The starting design is a helical minibinder of 76 residues, modelled with its first two helices lying against its target, a response regulator receiver protein.

Starting design: MSAAERLRRALRAIQEFLERREERRRRAGRKGGLSPRARAELLAMLESLSRREDVNSDEEIRAMVRSLLEKYAREP

Target: MDRIIKRILICDDNADNSFLLQAILEAEEREIEIADSGAAVLTKIETDSDSTDLLILDVMMPEMDGYEIAQRIRQSDKFQSLPILLVTGISEDYSQNYRDVKVDGLIRKPIDIDLVIAQVEAILHPSL

In silico complex, binder last:
């Protein structure tokens, strides 16, 4: 199913961070939705399973970190192909968790603006 | 779209977001800029950009990066 407008769900518990990343990624061909918790992400994808083309998860969140969210999503066969990008700080812990959970890539902080846009475009439009 | 065009679009969008956020807070009688965490992340992104040769060779991008750095490096 190829929608003309792609939908990205960003999960970060900090609203200013969410809006900064939204400002970077927003375009005519993309729509951004923001969730402020892992529970909100899980509820959204389960109720509107066809509404999200890419999930971007901040790793460092207080209740449920981004790796845990990704792991729960991958427990369902329905979401094995949902693209997931993790946003990570400079921490060695992410590399061990990354190998244990299938994700489509990492965005390392500090965010490289044009690189993150290119990563997102490659995922949403892989048949260039 | 070229890397330079992606950067210009993103930087303009960031500026517009920040201006709208400041206006909304001013109308509500609120003080303060970005949260400390978001400010630190914005500054780190901009400082990383400011060190790139391709950024420094583009007058418009360089000016945008410098303007944002100057504004947000001073705010608590």
């Amino acid at each position: 199913m190829d929608r003309i407008i792609k939908r990205i769900l960003i999960c970060d518990d900090n609203a200013d961070n969410s809006f900064l990343l939204q400002a970077i990624l927003e375009a005519e061909e993309r729509e951004i939705e923001i969730a402020d918790s892992g529970a909100a992400v899980l509820t959204k994808i389960e109720t509107d399973s066809d509404s999200t083309d890419l999930l971007i998860l901040d790793v460092m969140m207080p209740e449920m970190d981004g790796y845990e969210i990704a792991q729960r999503i991958r427990q369902s066969d329905k979401f094995q192909s949902l693209p997931i990008l993790l946003v990570t700080g400079i921490s060695e812990d992410y590399s061990q968790n990354y190998r244990d959970v299938k994700v489509d890539g990492l965005i390392r902080k500090p965010i490289d603006i044009d690189l993150v846009i290119a990563q997102v475009e490659a995922i949403l439009h892989p048949s260039l | 779209m070229s890397a330079a065009e992606r950067l210009r679009r993103a930087l303009r969008a960031i500026q517009e977001f920040l201006e709208r956020r400041e206006e909304r807070r001013r109308r509500a009688g609120r003080k303060g800029g970005l949260s400390p965490r978001a400010r630190a992340e914005l500054l780190a992104m901009l400082e990383s950009l400011s060190r790139r040769e391709d950024v420094n060779s583009d007058e418009e991008i360089r000016a945008m990066v410098r303007s944002l750095l100057e504004k947000y490096a001073r705010e608590p």

All structures and binding effects described here come from computational prediction, and none from a laboratory measurement.

On binder helix 1, Leu7, Ile14 and Phe17 cover a hydrophobic patch that includes the target's Phe19, Leu20, Ile24 and Ile113. From helix 2, Met45 joins that patch and Glu41 reaches target Asn17 and Lys109. The binder's Arg6, Arg21, Arg37 and Arg52 pair with acidic target residues. Each mutant is made from, and compared with, the best design so far, called the incumbent.

The first mutant is Ser35Thr+Glu41Gln. Binder Ser35 hydrogen-bonds to target Asn14 and makes a backbone hydrogen bond with target Asp16, while Glu41 hydrogen-bonds to target Asn17 and forms a salt bridge with target Lys109. This sequence is predicted to bind more loosely. Thr35 keeps only the backbone bond and Gln41 merely grazes the target, so lost polar contacts are the likely cost.

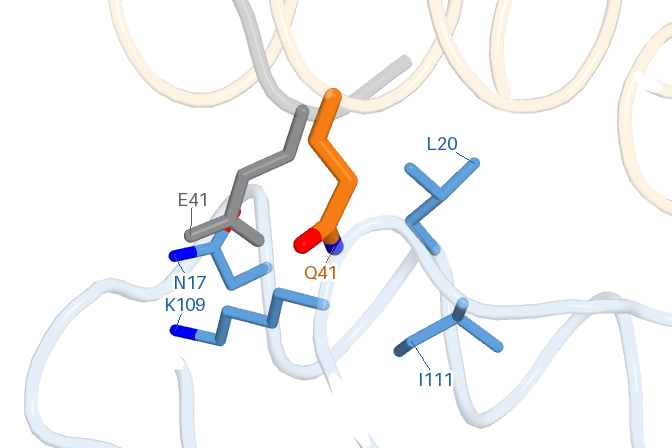
Glu41Gln, with the old side chain in gray, the new in orange, and target Asn17, Leu20, Lys109 and Ile111 in blue. Only one of the repeated predictions is pictured each time, with dashes for its possible hydrogen bonds; a bond that most other predictions lack is treated as absent in the text.

Leu7Ile+Ser48Asn changes a leucine resting on target Ile113 and Asp114 and a serine that brushes target Pro110. The pair is predicted to be affinity-enhancing, and this mutant becomes the incumbent. Ile7 keeps the Asp114 contact, Asn48 remains peripheral, and binder Ala3 and Arg6 gain contacts with target Asp114 and Ala118, respectively. Helix 1 may sit better, though neither replacement can be credited alone.

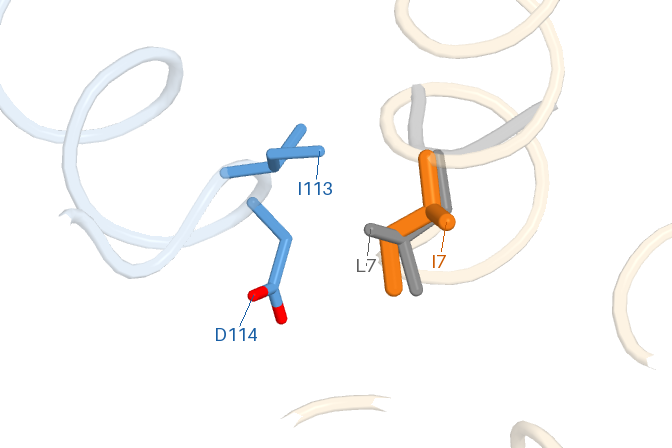
Leu7Ile beside target Ile113 and Asp114.

In Ala3Pro+Phe17Ala, the outgoing residues touch target Asp114 and Phe19, respectively. The computed outcome against the incumbent is a wash, and neither replacement is kept. Both new residues make only glancing contact, but binder Ile14 now meets target Leu20 and binder Leu18 covers target Phe19, perhaps offsetting the missing ring and other lost contacts.

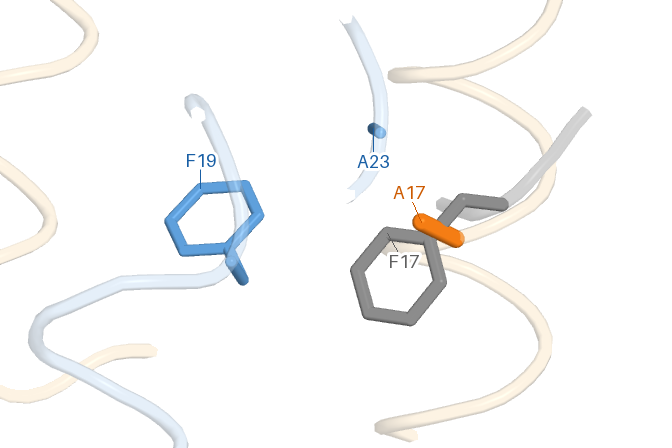
Phe17Ala beside target Phe19 and Ala23.

Phe17Tyr+Glu41Ser+Ala44Tyr+Arg52Lys alters the partners of target Phe19, Asn17 and Lys109, Pro110, and Asp112 and Asp114, in that order. With these replacements, predicted binding comes out far weaker. The tyrosines preserve their predecessors' contacts, but Ser41 loses both polar bonds and Lys52 bridges only to target Asp112. The thinner polar network plausibly contributes.

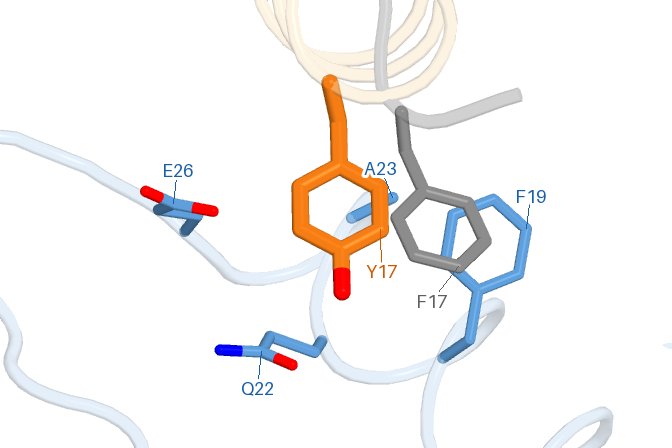
Phe17Tyr with target Phe19, Gln22, Ala23 and Glu26.

Ala10Asp+Glu41Ser replaces an alanine lying against target Ile113 and the glutamate bonded to target Asn17 and Lys109. Modelled binding deteriorates sharply, and the binder cannot be placed reliably. A carboxylate is costly to bury against hydrophobic residues, which may compound the shortening of side chain 41.

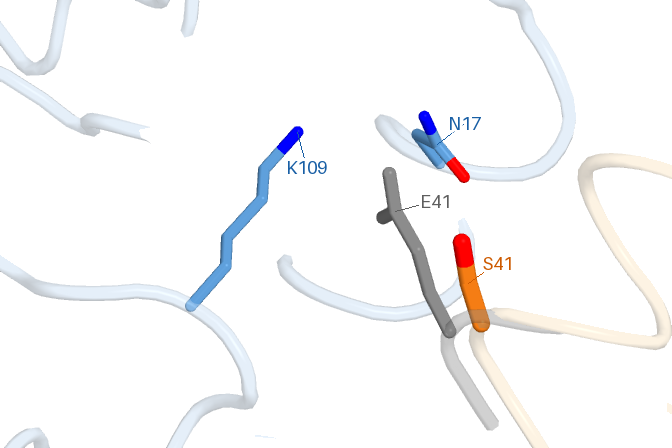
Glu41Ser near target Asn17 and Lys109, with the mutant laid onto the incumbent's pose.

Ile7Arg+Leu34His+Glu41Leu+Leu42Phe changes residues that meet target Asp114, Asp16, Asn17 and Lys109, and, lightly, Leu20. The resulting sequence is expected to bind far more loosely. The binder adopts a different pose, with Arg7 bonding to target Glu26 and the backbone of target Ala23, while the other new residues find no lasting contact. The new salt bridge apparently cannot make up for the original arrangement.

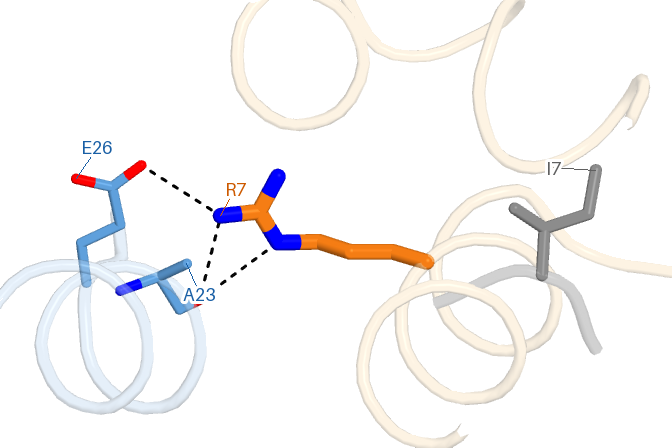
Ile7Arg near target Ala23 and Glu26, with the old binder laid onto the new pose.

Ile14Met+Ala44Tyr replaces residues seated on target Ile24 and Pro110. The prediction marks it as strongly affinity-reducing. Met14 moves to target Leu20 and Ala23, and Tyr44 adds target Ile90. Despite further new contacts, binder Ala3 leaves target Asp114, and binder Arg6 loses target Ala118 and Glu121. The longer side chains may lever the start of helix 1 away.

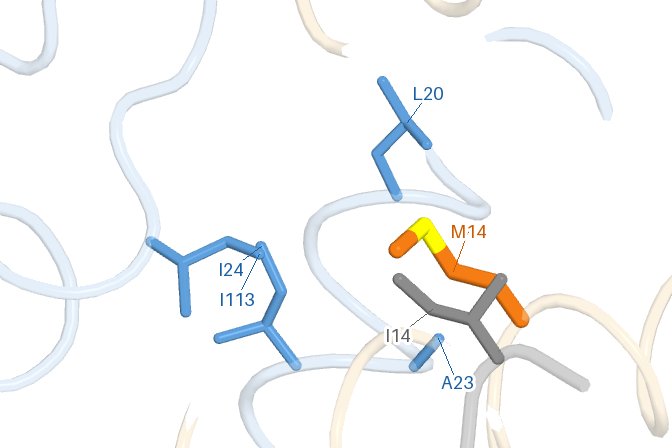
Ile14Met among target Leu20, Ala23, Ile24 and Ile113.

In Ala3Gly+Ile14Ser+Leu34Pro+Ser35Lys, the first two positions touch target Asp114 and Ile24, and the two loop positions hold target Asp16. The predicted outcome relative to the incumbent is a large loss. No dependable pose emerges, so stripping hydrophobic surface from helix 1 and distorting the loop are only possible explanations.

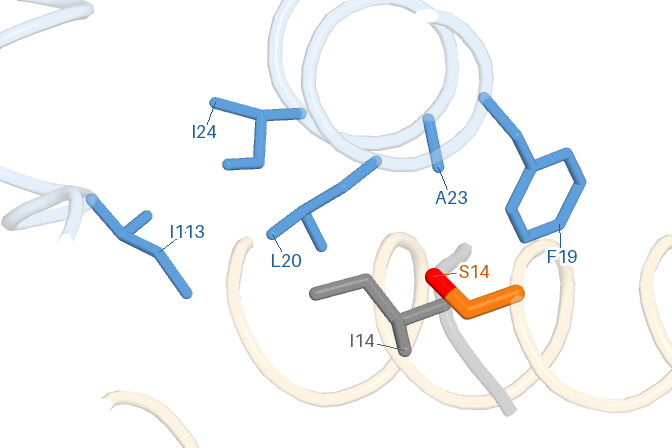
Ile14Ser with target Phe19, Leu20, Ala23, Ile24 and Ile113.

Ile7Phe+Leu42Gln changes the isoleucine against target Asp114 and a leucine that skims target Leu20. With this pair, computed binding comes out much weaker, and the binder's placement is uncertain. The ring may be too bulky at position 7, or glutamine may disturb hydrophobic packing around position 42.

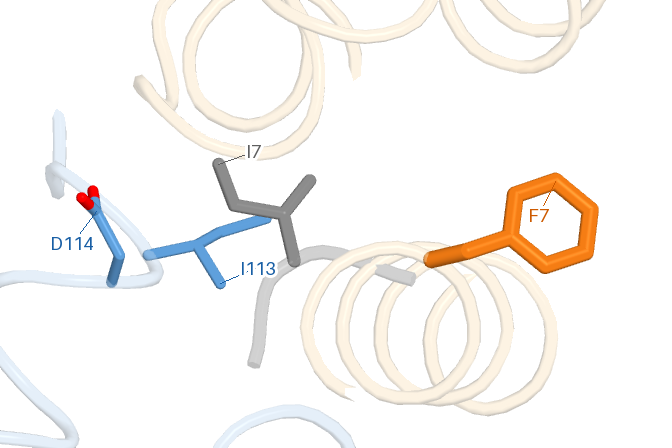
Ile7Phe near target Ile113 and Asp114, with the mutant laid onto the incumbent's pose.

Glu41Asn+Ala73Arg replaces the partner of target Asn17 and Lys109, plus a helix 4 alanine outside the interface. Predicted binding improves, making this the incumbent. Asn41 gives up the salt bridge but still hydrogen-bonds to target Asn17 and lies against target Lys109. The charge therefore seems dispensable when a short amide preserves that bond, although Arg73 could contribute without holding any contact.

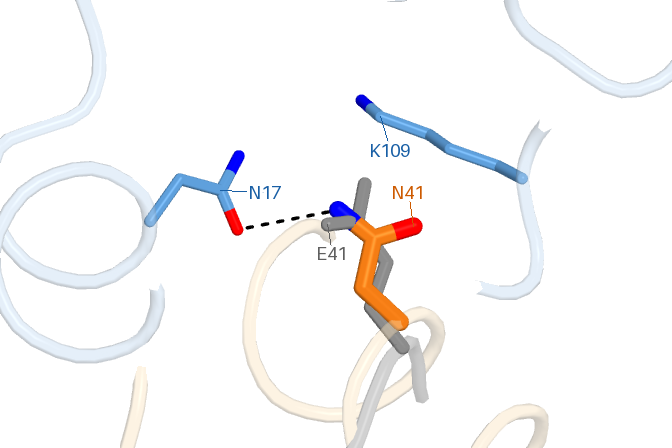
Glu41Asn beside target Asn17 and Lys109.

Next is Leu11Lys+Ile14Leu+Arg37Thr+Met45Val. The three outgoing hydrophobic residues together cover target Ile24, Ile111 and Ile113, while binder Arg37 pairs with target Asp12, Asp13 and Asp58. This sequence is predicted to bind far more loosely. There is no trustworthy pose to inspect, but adding charge to the hydrophobic face and withdrawing it from the acidic cluster could both hurt.

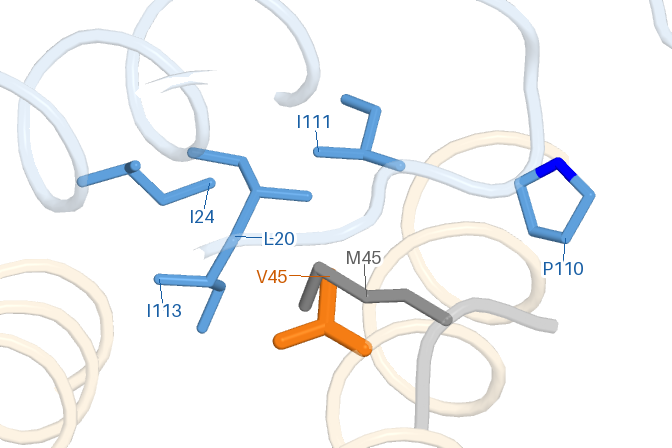
Met45Val among target Leu20, Ile24, Pro110, Ile111 and Ile113.

Ala3Pro+Phe17Ala returns on the current incumbent, where Ala3 touches target Asp114 and Phe17 covers target Phe19 and Leu20. Here the pair is computed to be affinity-reducing. Pro3 keeps its contact, and binder Ala17 and Leu18 meet target Phe19. However, binder Leu11, Leu34 and Ser35 lose target Ile113, Asp16 and Asn14, respectively. The effect of a replacement seems to depend on the surrounding sequence.

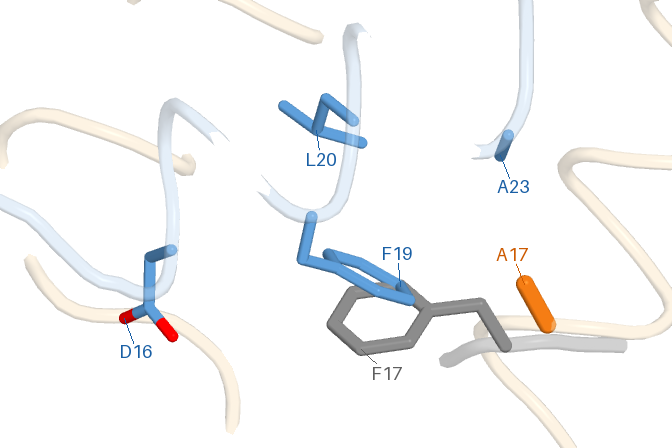
Phe17Ala with target Asp16, Phe19, Leu20 and Ala23.

In Ala3Pro+Ala4Leu+Gln15Met+Ser57Arg, only the first position has a consistent target partner, Asp114. The predicted outcome against the incumbent is a gain, and all four replacements carry forward. Pro3 retains that contact, and the other three stay off the target. Binder Ala10 gains target Ile24, and binder Arg9 no longer sits close to target Arg30. Better packing and less repulsion may explain the gain, but its source among the four is unresolved.

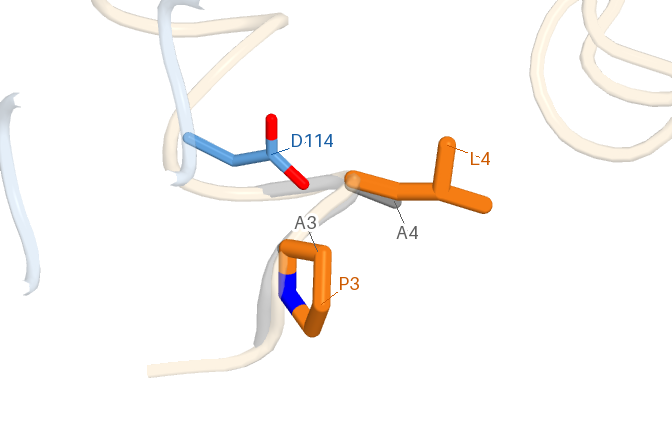
Ala3Pro and Ala4Leu with target Asp114.

Arg6Phe+Ile7Arg+Arg21Trp+Arg52His replaces the isoleucine on target Ile113 and Asp114, along with arginines that bridge to target Glu121, Asp16, Asp112 and Asp114. With these changes, modelled binding comes out far weaker, and no convincing pose is found. Probably the aromatic replacements cannot stand in for the salt bridges, and Arg7 may fit poorly beside target Ile113.

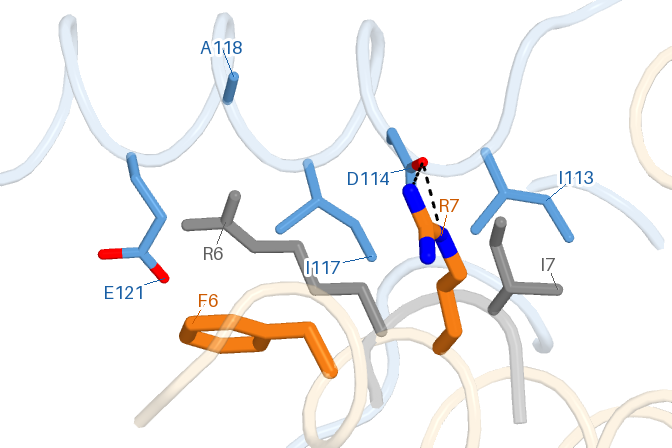
Arg6Phe and Ile7Arg with target Ile113, Asp114, Ile117, Ala118 and Glu121.

Phe17Ala+Arg20Trp changes the ring over target Phe19 and Leu20 and an arginine with no regular target partner. Predicted binding holds steady, and the incumbent stays. Trp20 does not engage the target, while binder Ala17, Leu18 and Arg21 all meet target Phe19, perhaps sharing the ring's former job.

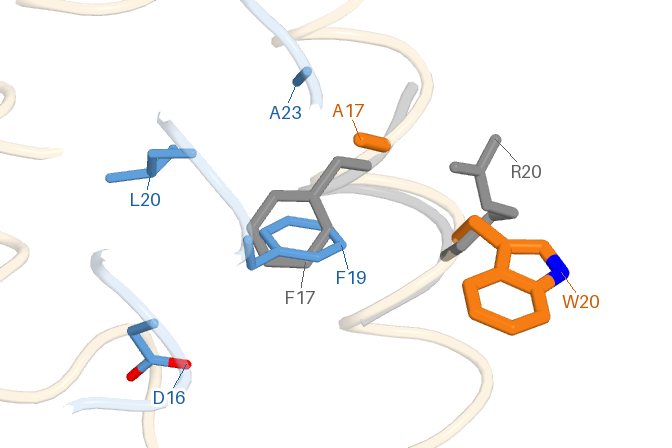
Phe17Ala and Arg20Trp with target Asp16, Phe19, Leu20 and Ala23.

Phe17Ala+Gly32Pro replaces the same ring and a loop glycine outside the interface. This sequence is expected to bind about as tightly as the incumbent and is not adopted. Pro32 stays clear of the target. Binder Ala17, Leu18 and Arg21 again gather on target Phe19, which may balance packing lost at target Ala23 and Lys109.

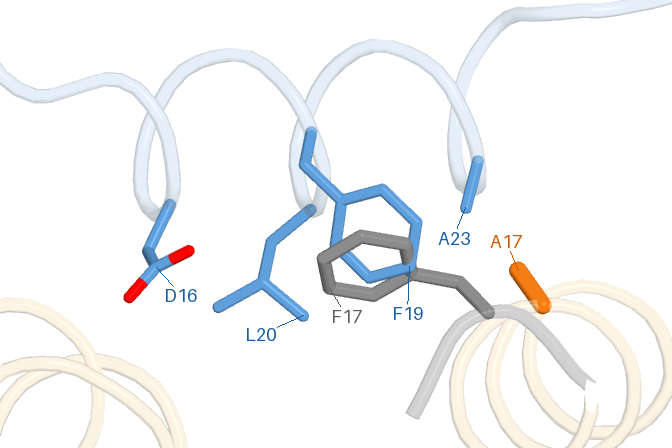
Phe17Ala near target Asp16, Phe19, Leu20 and Ala23.

The best design overall carries Ala3Pro+Ala4Leu+Leu7Ile+Gln15Met+Glu41Asn+Ser48Asn+Ser57Arg+Ala73Arg. It is predicted to bind far better than the starting design, with a confidently modelled interface.

Final design: MSPLERIRRALRAIMEFLERREERRRRAGRKGGLSPRARANLLAMLENLSRREDVNRDEEIRAMVRSLLEKYRREP

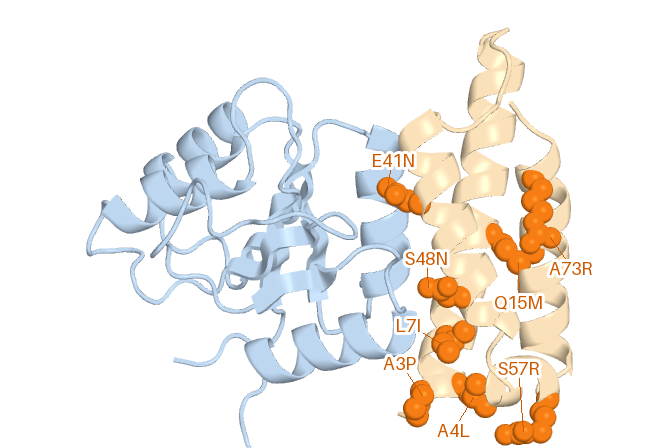
The final complex, with the target in pale blue, the binder in pale orange, and side chains that differ from the start as orange spheres.

For this target, the predictions favor a hydrophobic center bordered by positive charge. Binder Ile7, Ala10, Ile14 and Met45 cover target Leu20, Ile24, Ile111 and Ile113, while Ala44 fits against target Pro110. Around them, binder Arg6 pairs with target Glu121, Arg21 with target Asp16, Arg37 with target Asp13, and Arg52 with target Asp112 and Asp114. The favored polar contacts come from serine at binder position 35 and a side chain at 41 that hydrogen-bonds to target Asn17, as asparagine does. Binder position 3 accepts alanine or proline, and Phe17 can often shrink to alanine when neighbors cover target Phe19, though with no predicted gain.

The predictions disfavor designs that put charged or polar residues into the hydrophobic center, enlarge binder positions 7 or 44, replace Ile14, or give up the bridging arginines or the hydrogen bond to target Asn17. Because every mutant combines replacements, these preferences are inferences from the overall pattern.